# Shaping a nanobody against an Aeromonas DUF3168 protein

The target is a DUF3168 domain-containing protein from Aeromonas, possibly just one domain of it.

Target sequence: MIEAAIIKTIKTCYSNAYLGFLPEGTSNGVVVSVLSTRALPLLKRTELRRRDAIINLKIFGASVIEAKDIQHKLMRLFDGVKIDVDARGYRYEMVINVVNANDMFLGTDKFSQLDISVIYYEYPII

Starting nanobody: QVQLVETGGGLVQAGGSLRLSCAASGRTSDVLSYAWFRQAPGTEREFVALINIYGITKYADSVKGRFVISRDNDKNMAYLQMNSLKSEDTAIYYCGAAKKLILRPEIRPSQFDYWGQGTQVTVSS

Modelled complex:
């Protein structure tokens, strides 16, 4: 699952990365979720599984400065970068771009965020 | 296109040290990973060490604790400091460069886009 590949990649520079929501008793970290999968009708061929996804990263820091520092690190990690990683029994070959960055510091939930575009191939590890 | 040139090879006695250099030129902003591989006669190219743009390193078990990989991004250089050299370290050492981050357990030559011509390291007893 592509979220596992993204979490493993984030953990190379920031250990607190989670799928979907922050764990109970945890207030800080990066939350990874899939916003959408770009389906291309001609890509229903079965010979090679090229996939496109938009992934949201919500960044909860102990302070505004910490959340922004993590955001900038993740922007450098992902923007225009090719990544090979293995996760949960699958091999991923990914091309990633940052497609949106914003902050939500007004209101109850305070976080910075990124949206990344991921074009990837997924292979089972035999 | 990226061109890689290795220097620093030579003859050294067992227990000695050598420092290899890999100079990159061309579109060096595309290089995210440098690695050293080596090849002895009659063998396949063997992984030695890798460093990515973020300073994360990986070493083959056979060189861990003796070899140190580093890079200088301003000079587009990668280095391999080889200490406590053994006769089994005798090989042609190749610098490889990749346009990607490699976060896999196995580091293979096919993951690298550019190669140098190699430099000979000979360790005598």

The target site combines helix residues, including K8, T9, T12, C13, R76 and L77, with strand residues V81 to D86 and R91. All structures and outcomes here come from computation, not from experiment.

Numbering is sequential along each chain, and edited residues always belong to the binder, whose binding loops are called CDRs. The starting nanobody, which has no reliably modelled pose, is the first running best.

## CDR3 and its neighbouring loops

Problem: R104 in CDR3 has no assignable contacts. What does R104->K do?

Solution: Predicted affinity decreases. Lysine keeps the positive charge, but the pose stays uncertain and offers no explanation.

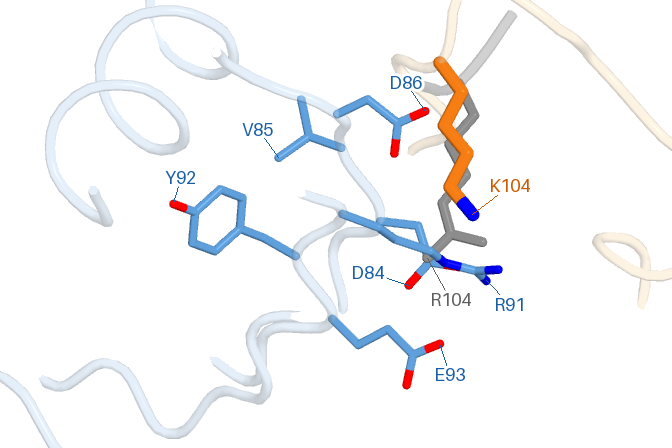
R104->K, with the old side chain gray, the new one orange, and target residues including D84, D86 and R91 blue. Throughout, dashed lines are the polar contacts of just the one model drawn; some don't hold up in repeat predictions, and the text doesn't count them.

Problem: Q111 in CDR3 also lacks a known partner. How does Q111->K fare?

Solution: The mutant ranks lower, and the added charge brings no dependable pose.

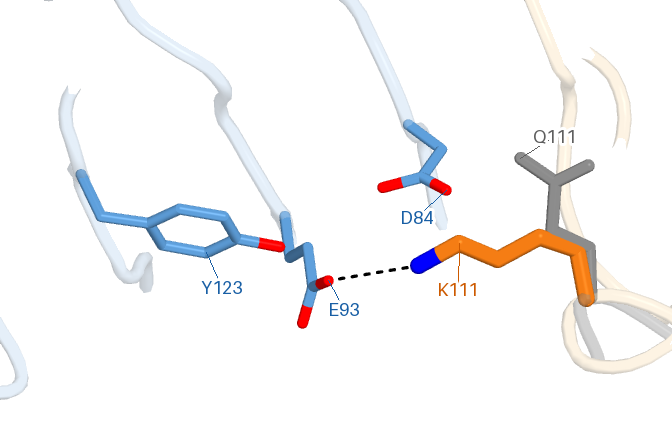
Q111->K with target D84, E93 and Y123.

Problem: What follows from Y54->N/L103->F/R104->K, at CDR2 and CDR3 positions whose contacts are undefined?

Solution: It is predicted to bind more weakly. The placement remains unclear, and no single edit can be blamed.

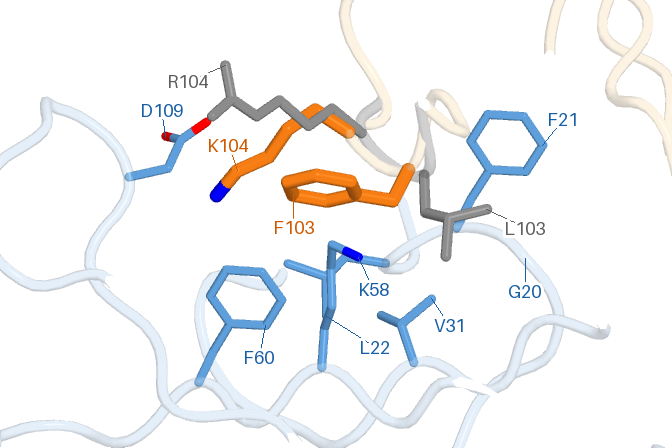
L103->F/R104->K with target F21, L22 and F60, the old binder overlaid on the new pose.

Problem: L32 in CDR1 is likewise unplaced. How does L32->K/L103->V/R104->H compare?

Solution: It ranks lower, without trustworthy contacts to show why.

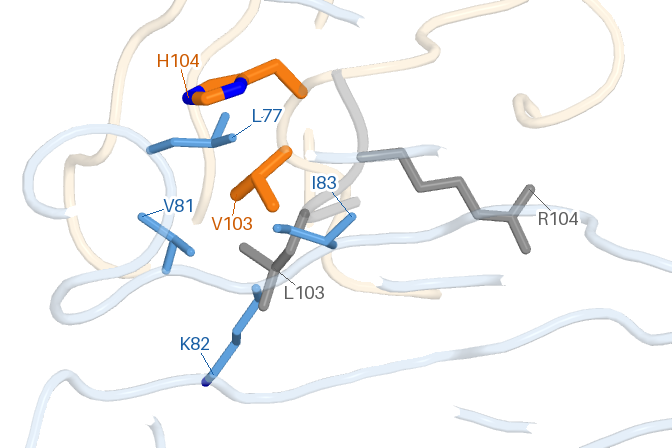
L103->V/R104->H with target L77 and V81 to I83, the old binder overlaid on the new pose.

Problem: L32->D/L101->E/I102->K puts charges at hydrophobic positions with unknown partners. What happens?

Solution: Predicted affinity decreases. Losing nonpolar surface may matter, but there is no firm pose to check this against.

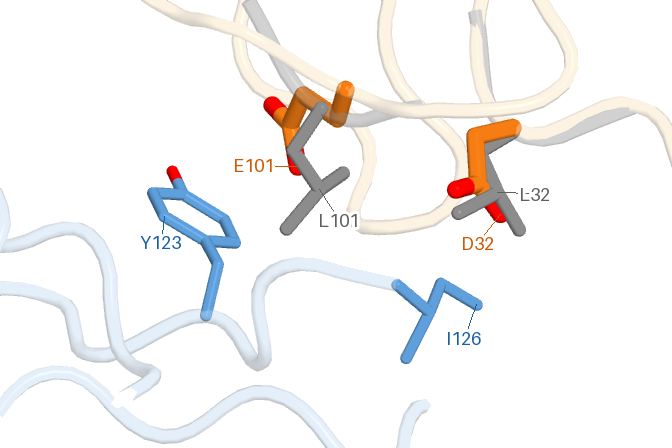
L32->D/L101->E with target Y123 and I126, the old binder overlaid on the new pose.

Problem: What if L101->Y/L103->Y/E106->Y adds aromatic rings to the still unplaced CDR3?

Solution: The set is predicted to diminish binding, and the complex remains unresolved.

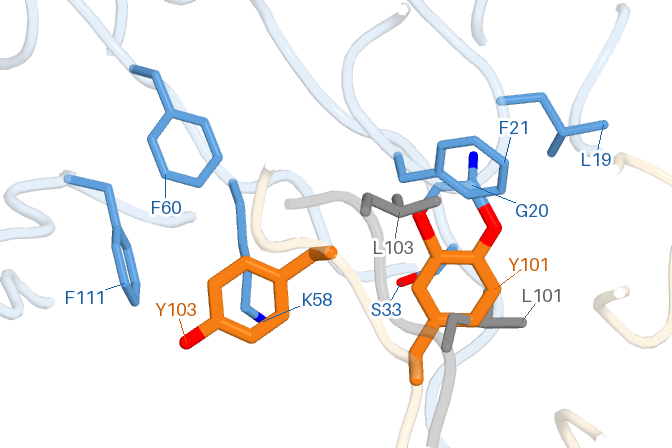
L101->Y/L103->Y with target F21, F60 and F111, the old binder overlaid on the new pose.

Problem: K100 in CDR3 has no established contact. What is the effect of K100->L?

Solution: The mutant ranks lower, so the starting nanobody remains the running best. The charge may be useful, though neither pose is reliable.

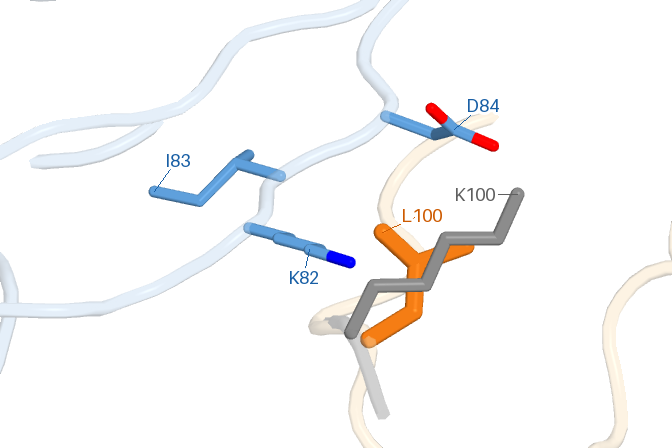
K100->L with target K82, I83 and D84.

## CDR2 and the helix surface

Problem: Y54 has no defined partner. What does removing its hydroxyl with Y54->F do?

Solution: Predicted affinity increases, making this the running best. A credible pose appears, with F54 against target R76 and L77. A less polar ring probably suits the leucine and the arginine's hydrocarbon stem.

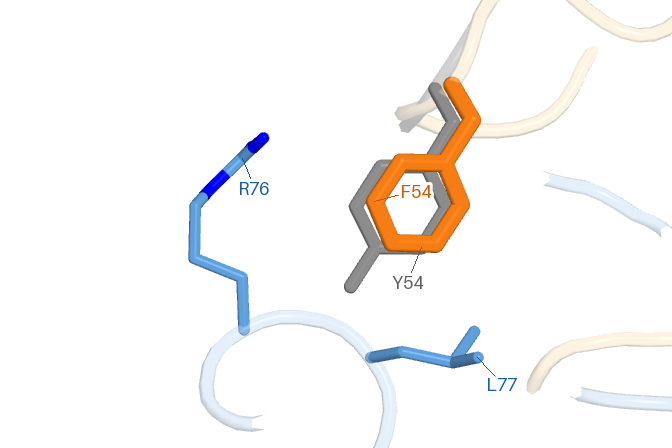
Y54->F with target R76 and L77.

## The strand edge and its flanks

Problem: I102 now grazes target D84. How does the shorter side chain of I102->V fare?

Solution: The mutant is predicted to bind more weakly and is dropped. Its pose becomes uncertain, which such a light contact does not explain.

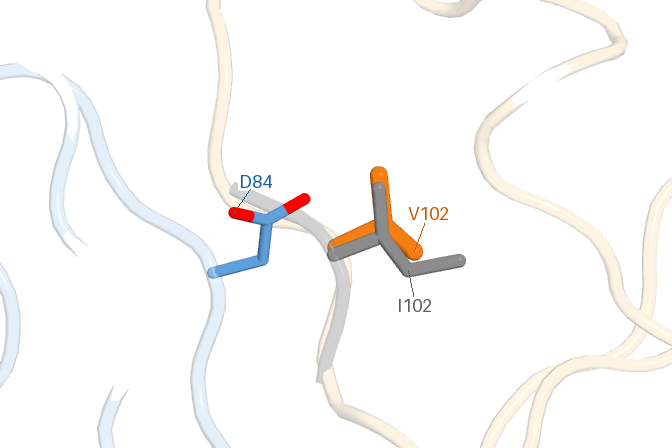
I102->V with target D84.

Problem: P105 only brushes target D86. What does P105->D do beside that acidic residue?

Solution: The edit is predicted to boost binding and is kept. D105 forms a salt bridge with target K8, and rests against target D86 with a backbone hydrogen bond. Binder L32 loses its packing against target V81. The new bonds plausibly outweigh that loss and the repulsion between the aspartates.

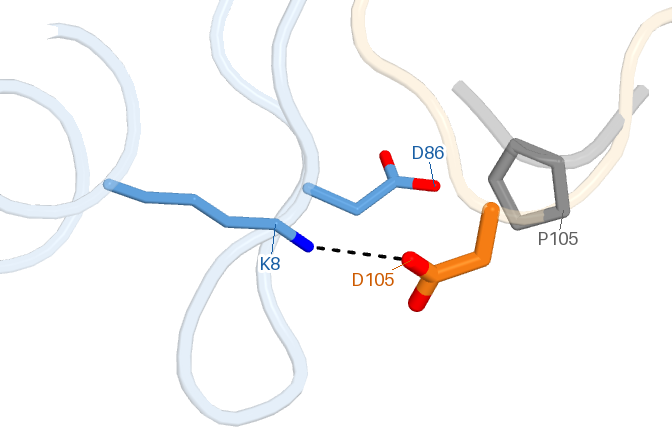
P105->D with target K8 and D86.

Problem: I56 grazes target T12, and D105 pairs with target K8. L103 lies against target T9, T12 and V85, its backbone bonded to that of target D84. What about I56->K/L103->V/D105->R?

Solution: The mutant ranks far lower and loses its reliable pose. Arginine may repel target K8 and valine may underfill the leucine's space, but the effects cannot be separated.

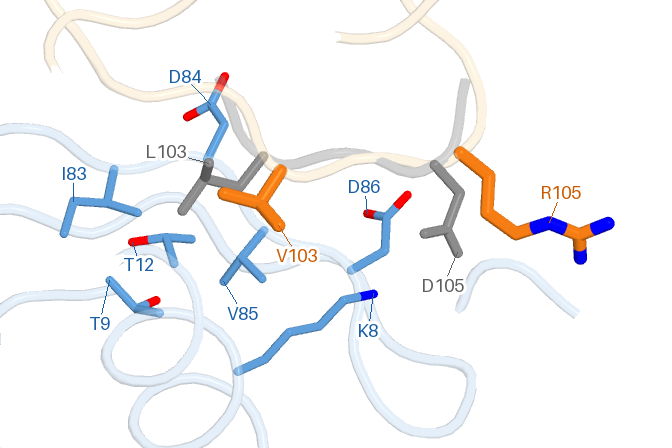
L103->V/D105->R with target K8, T9, T12, V85 and D86.

Problem: K100 lies against target K82 and forms a salt bridge with target D84, which I102 brushes and L103 hydrogen-bonds. How does K100->L/I102->P/L103->G fare?

Solution: Predicted affinity decreases sharply, and no clear pose survives. The edits remove a charge, a backbone NH and a packing side chain, any of which could loosen CDR3 from the strand.

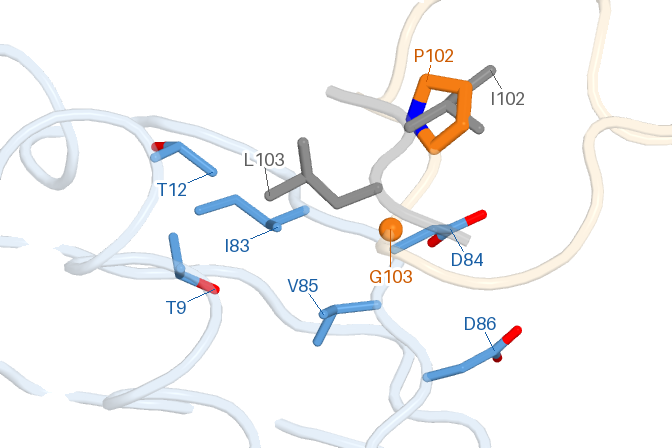
I102->P/L103->G with target T9, T12, D84 and V85, the mutant overlaid on the earlier pose.

## Across the helices and strand

Problem: F54 now contacts target L77, K58 in CDR2 has no steady partner, and K100 pairs with target D84. What does F54->W/K58->N/K100->R do?

Solution: It ranks higher and becomes the running best. W54 spreads over target C13, R76 and L77, R100 keeps the lysine's contacts, and N58 remains unengaged.

Elsewhere, binder Q111 hydrogen-bonds to target D84, and binder E106 forms a salt bridge with target R91, which binder R108 also approaches. Binder L101 loses its packing against target V81, while D105 loses both its hydrogen bond and its close charge encounter with target D86. The larger ring may help, though no edit is tested alone.

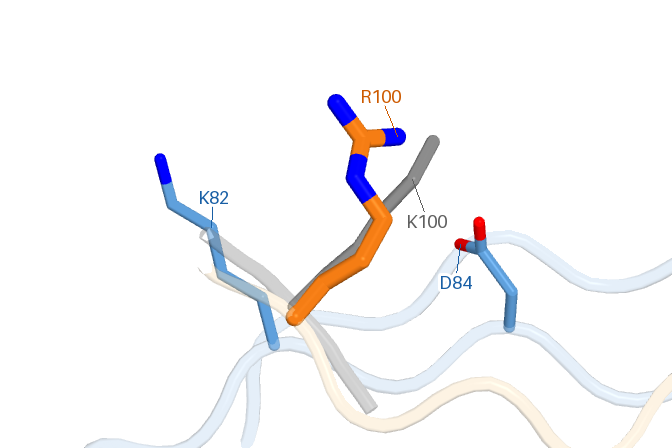
K100->R with target K82 and D84.

Problem: I56 and L103 both lean on target T12. L101 meets target I83 and makes backbone hydrogen bonds with target K82 and D84. What follows from I56->Y/L101->N/L103->M?

Solution: The mutant is predicted to bind far more weakly, with no dependable pose. Polar asparagine may suit target I83 poorly, or the other replacements may crowd the helix.

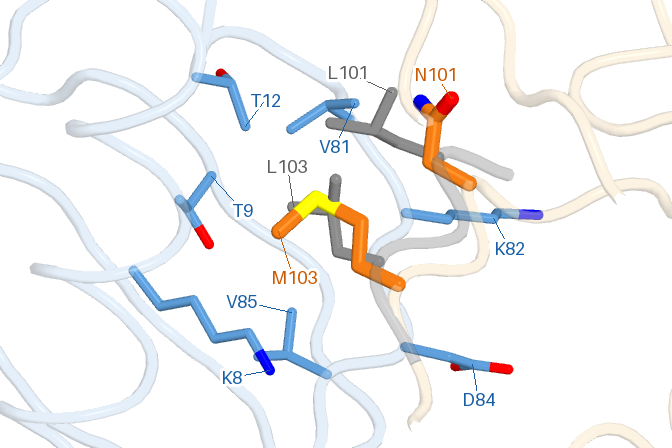
L101->N/L103->M with target T9, T12, K82, D84 and V85.

Problem: I56 rests on target T12, R108 sits near the like-charged target R91, and Q111 hydrogen-bonds to target D84. How does I56->T/R108->S/Q111->I compare?

Solution: Predicted affinity increases, and all three edits carry forward. T56 and I111 only skim their old partners, and S108 has no steady contact. Binder L103 and D105 gain backbone hydrogen bonds to target D86, whose charge is again close to D105. Binder R104 gives up packing against target V85 and salt bridges with target D86 and E93. Less repulsion at target R91 and longer backbone pairing may together explain the gain.

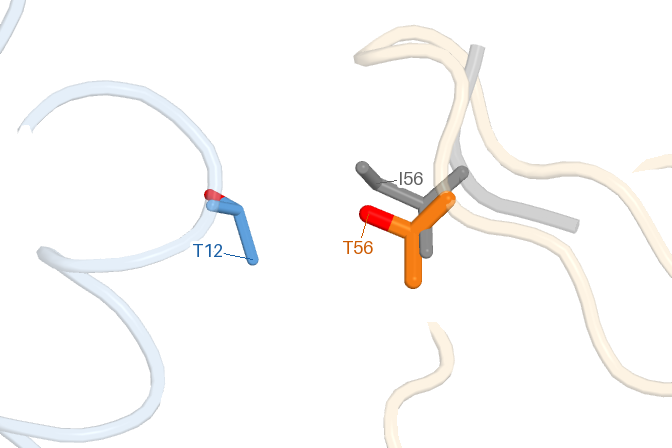
I56->T with target T12.

Problem: L32 skims target V81 and K82, L101 pairs with the strand beside target I83, and I102 brushes target D84. What does L32->I/L101->F/I102->E do?

Solution: The mutant ranks lower and is set aside. F101 keeps the leucine's contacts and adds target T12 and L77, while binder R104 regains target E93. However, I32 has no steady contact, binder W54 loses target C13, and E102 presses against the like-charged target D84. That repulsion may outweigh the added packing.

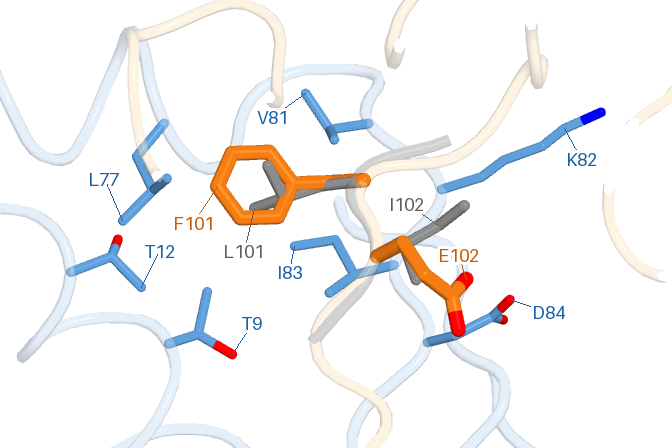
L101->F/I102->E with target T12, L77, I83 and D84.

Problem: R104 lies against target D84, D86 and R91, forming a salt bridge with the first and sharing the charge of the last. What does R104->G do?

Solution: The edit is predicted to diminish binding greatly, and the pose becomes unreliable. The arginine's packing and salt bridge probably outweigh its repulsion, and glycine may also slacken the loop.

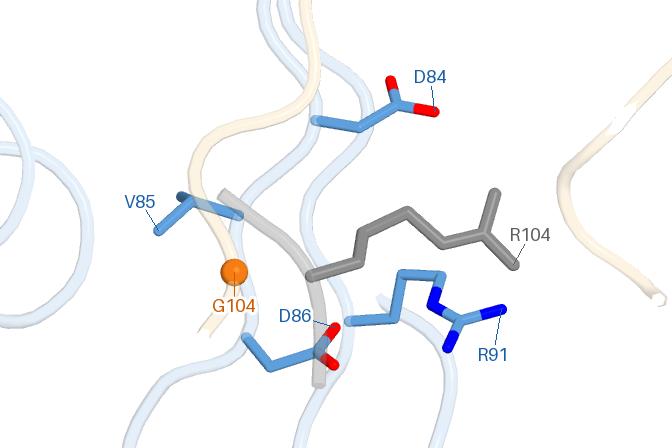
R104->G with target D84, V85, D86 and R91.

## The whole interface

The overall best carries Y54->W/I56->T/K58->N/K100->R/P105->D/R108->S/Q111->I. It ranks far higher than the start and has a confidently modelled interface.

Final nanobody: QVQLVETGGGLVQAGGSLRLSCAASGRTSDVLSYAWFRQAPGTEREFVALINIWGTTNYADSVKGRFVISRDNDKNMAYLQMNSLKSEDTAIYYCGAAKRLILRDEISPSIFDYWGQGTQVTVSS

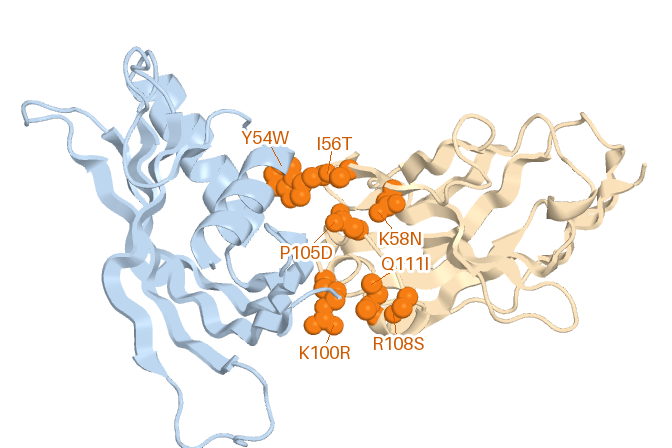
The final complex, with the target pale blue, the binder pale orange, and side chains that differ from the start as orange spheres.

The predictions favor a CDR3 whose backbone pairs with target K82, D84 and D86. Leucines supply the nonpolar packing: binder L101 against target I83, and L103 among target T9, T12 and V85. Positive side chains at binder positions 100 and 104 meet target D84, while aspartate at 105 meets target K8. In CDR2, a largely nonpolar aromatic ring at 54 covers the patch around target L77.

The predictions disfavor shortening I102 or replacing R104 with lysine or glycine. With less certainty, because the edits came in groups, they also argue against polar residues at 101, a negative charge at 102, replacing L103, and a positive charge at 105.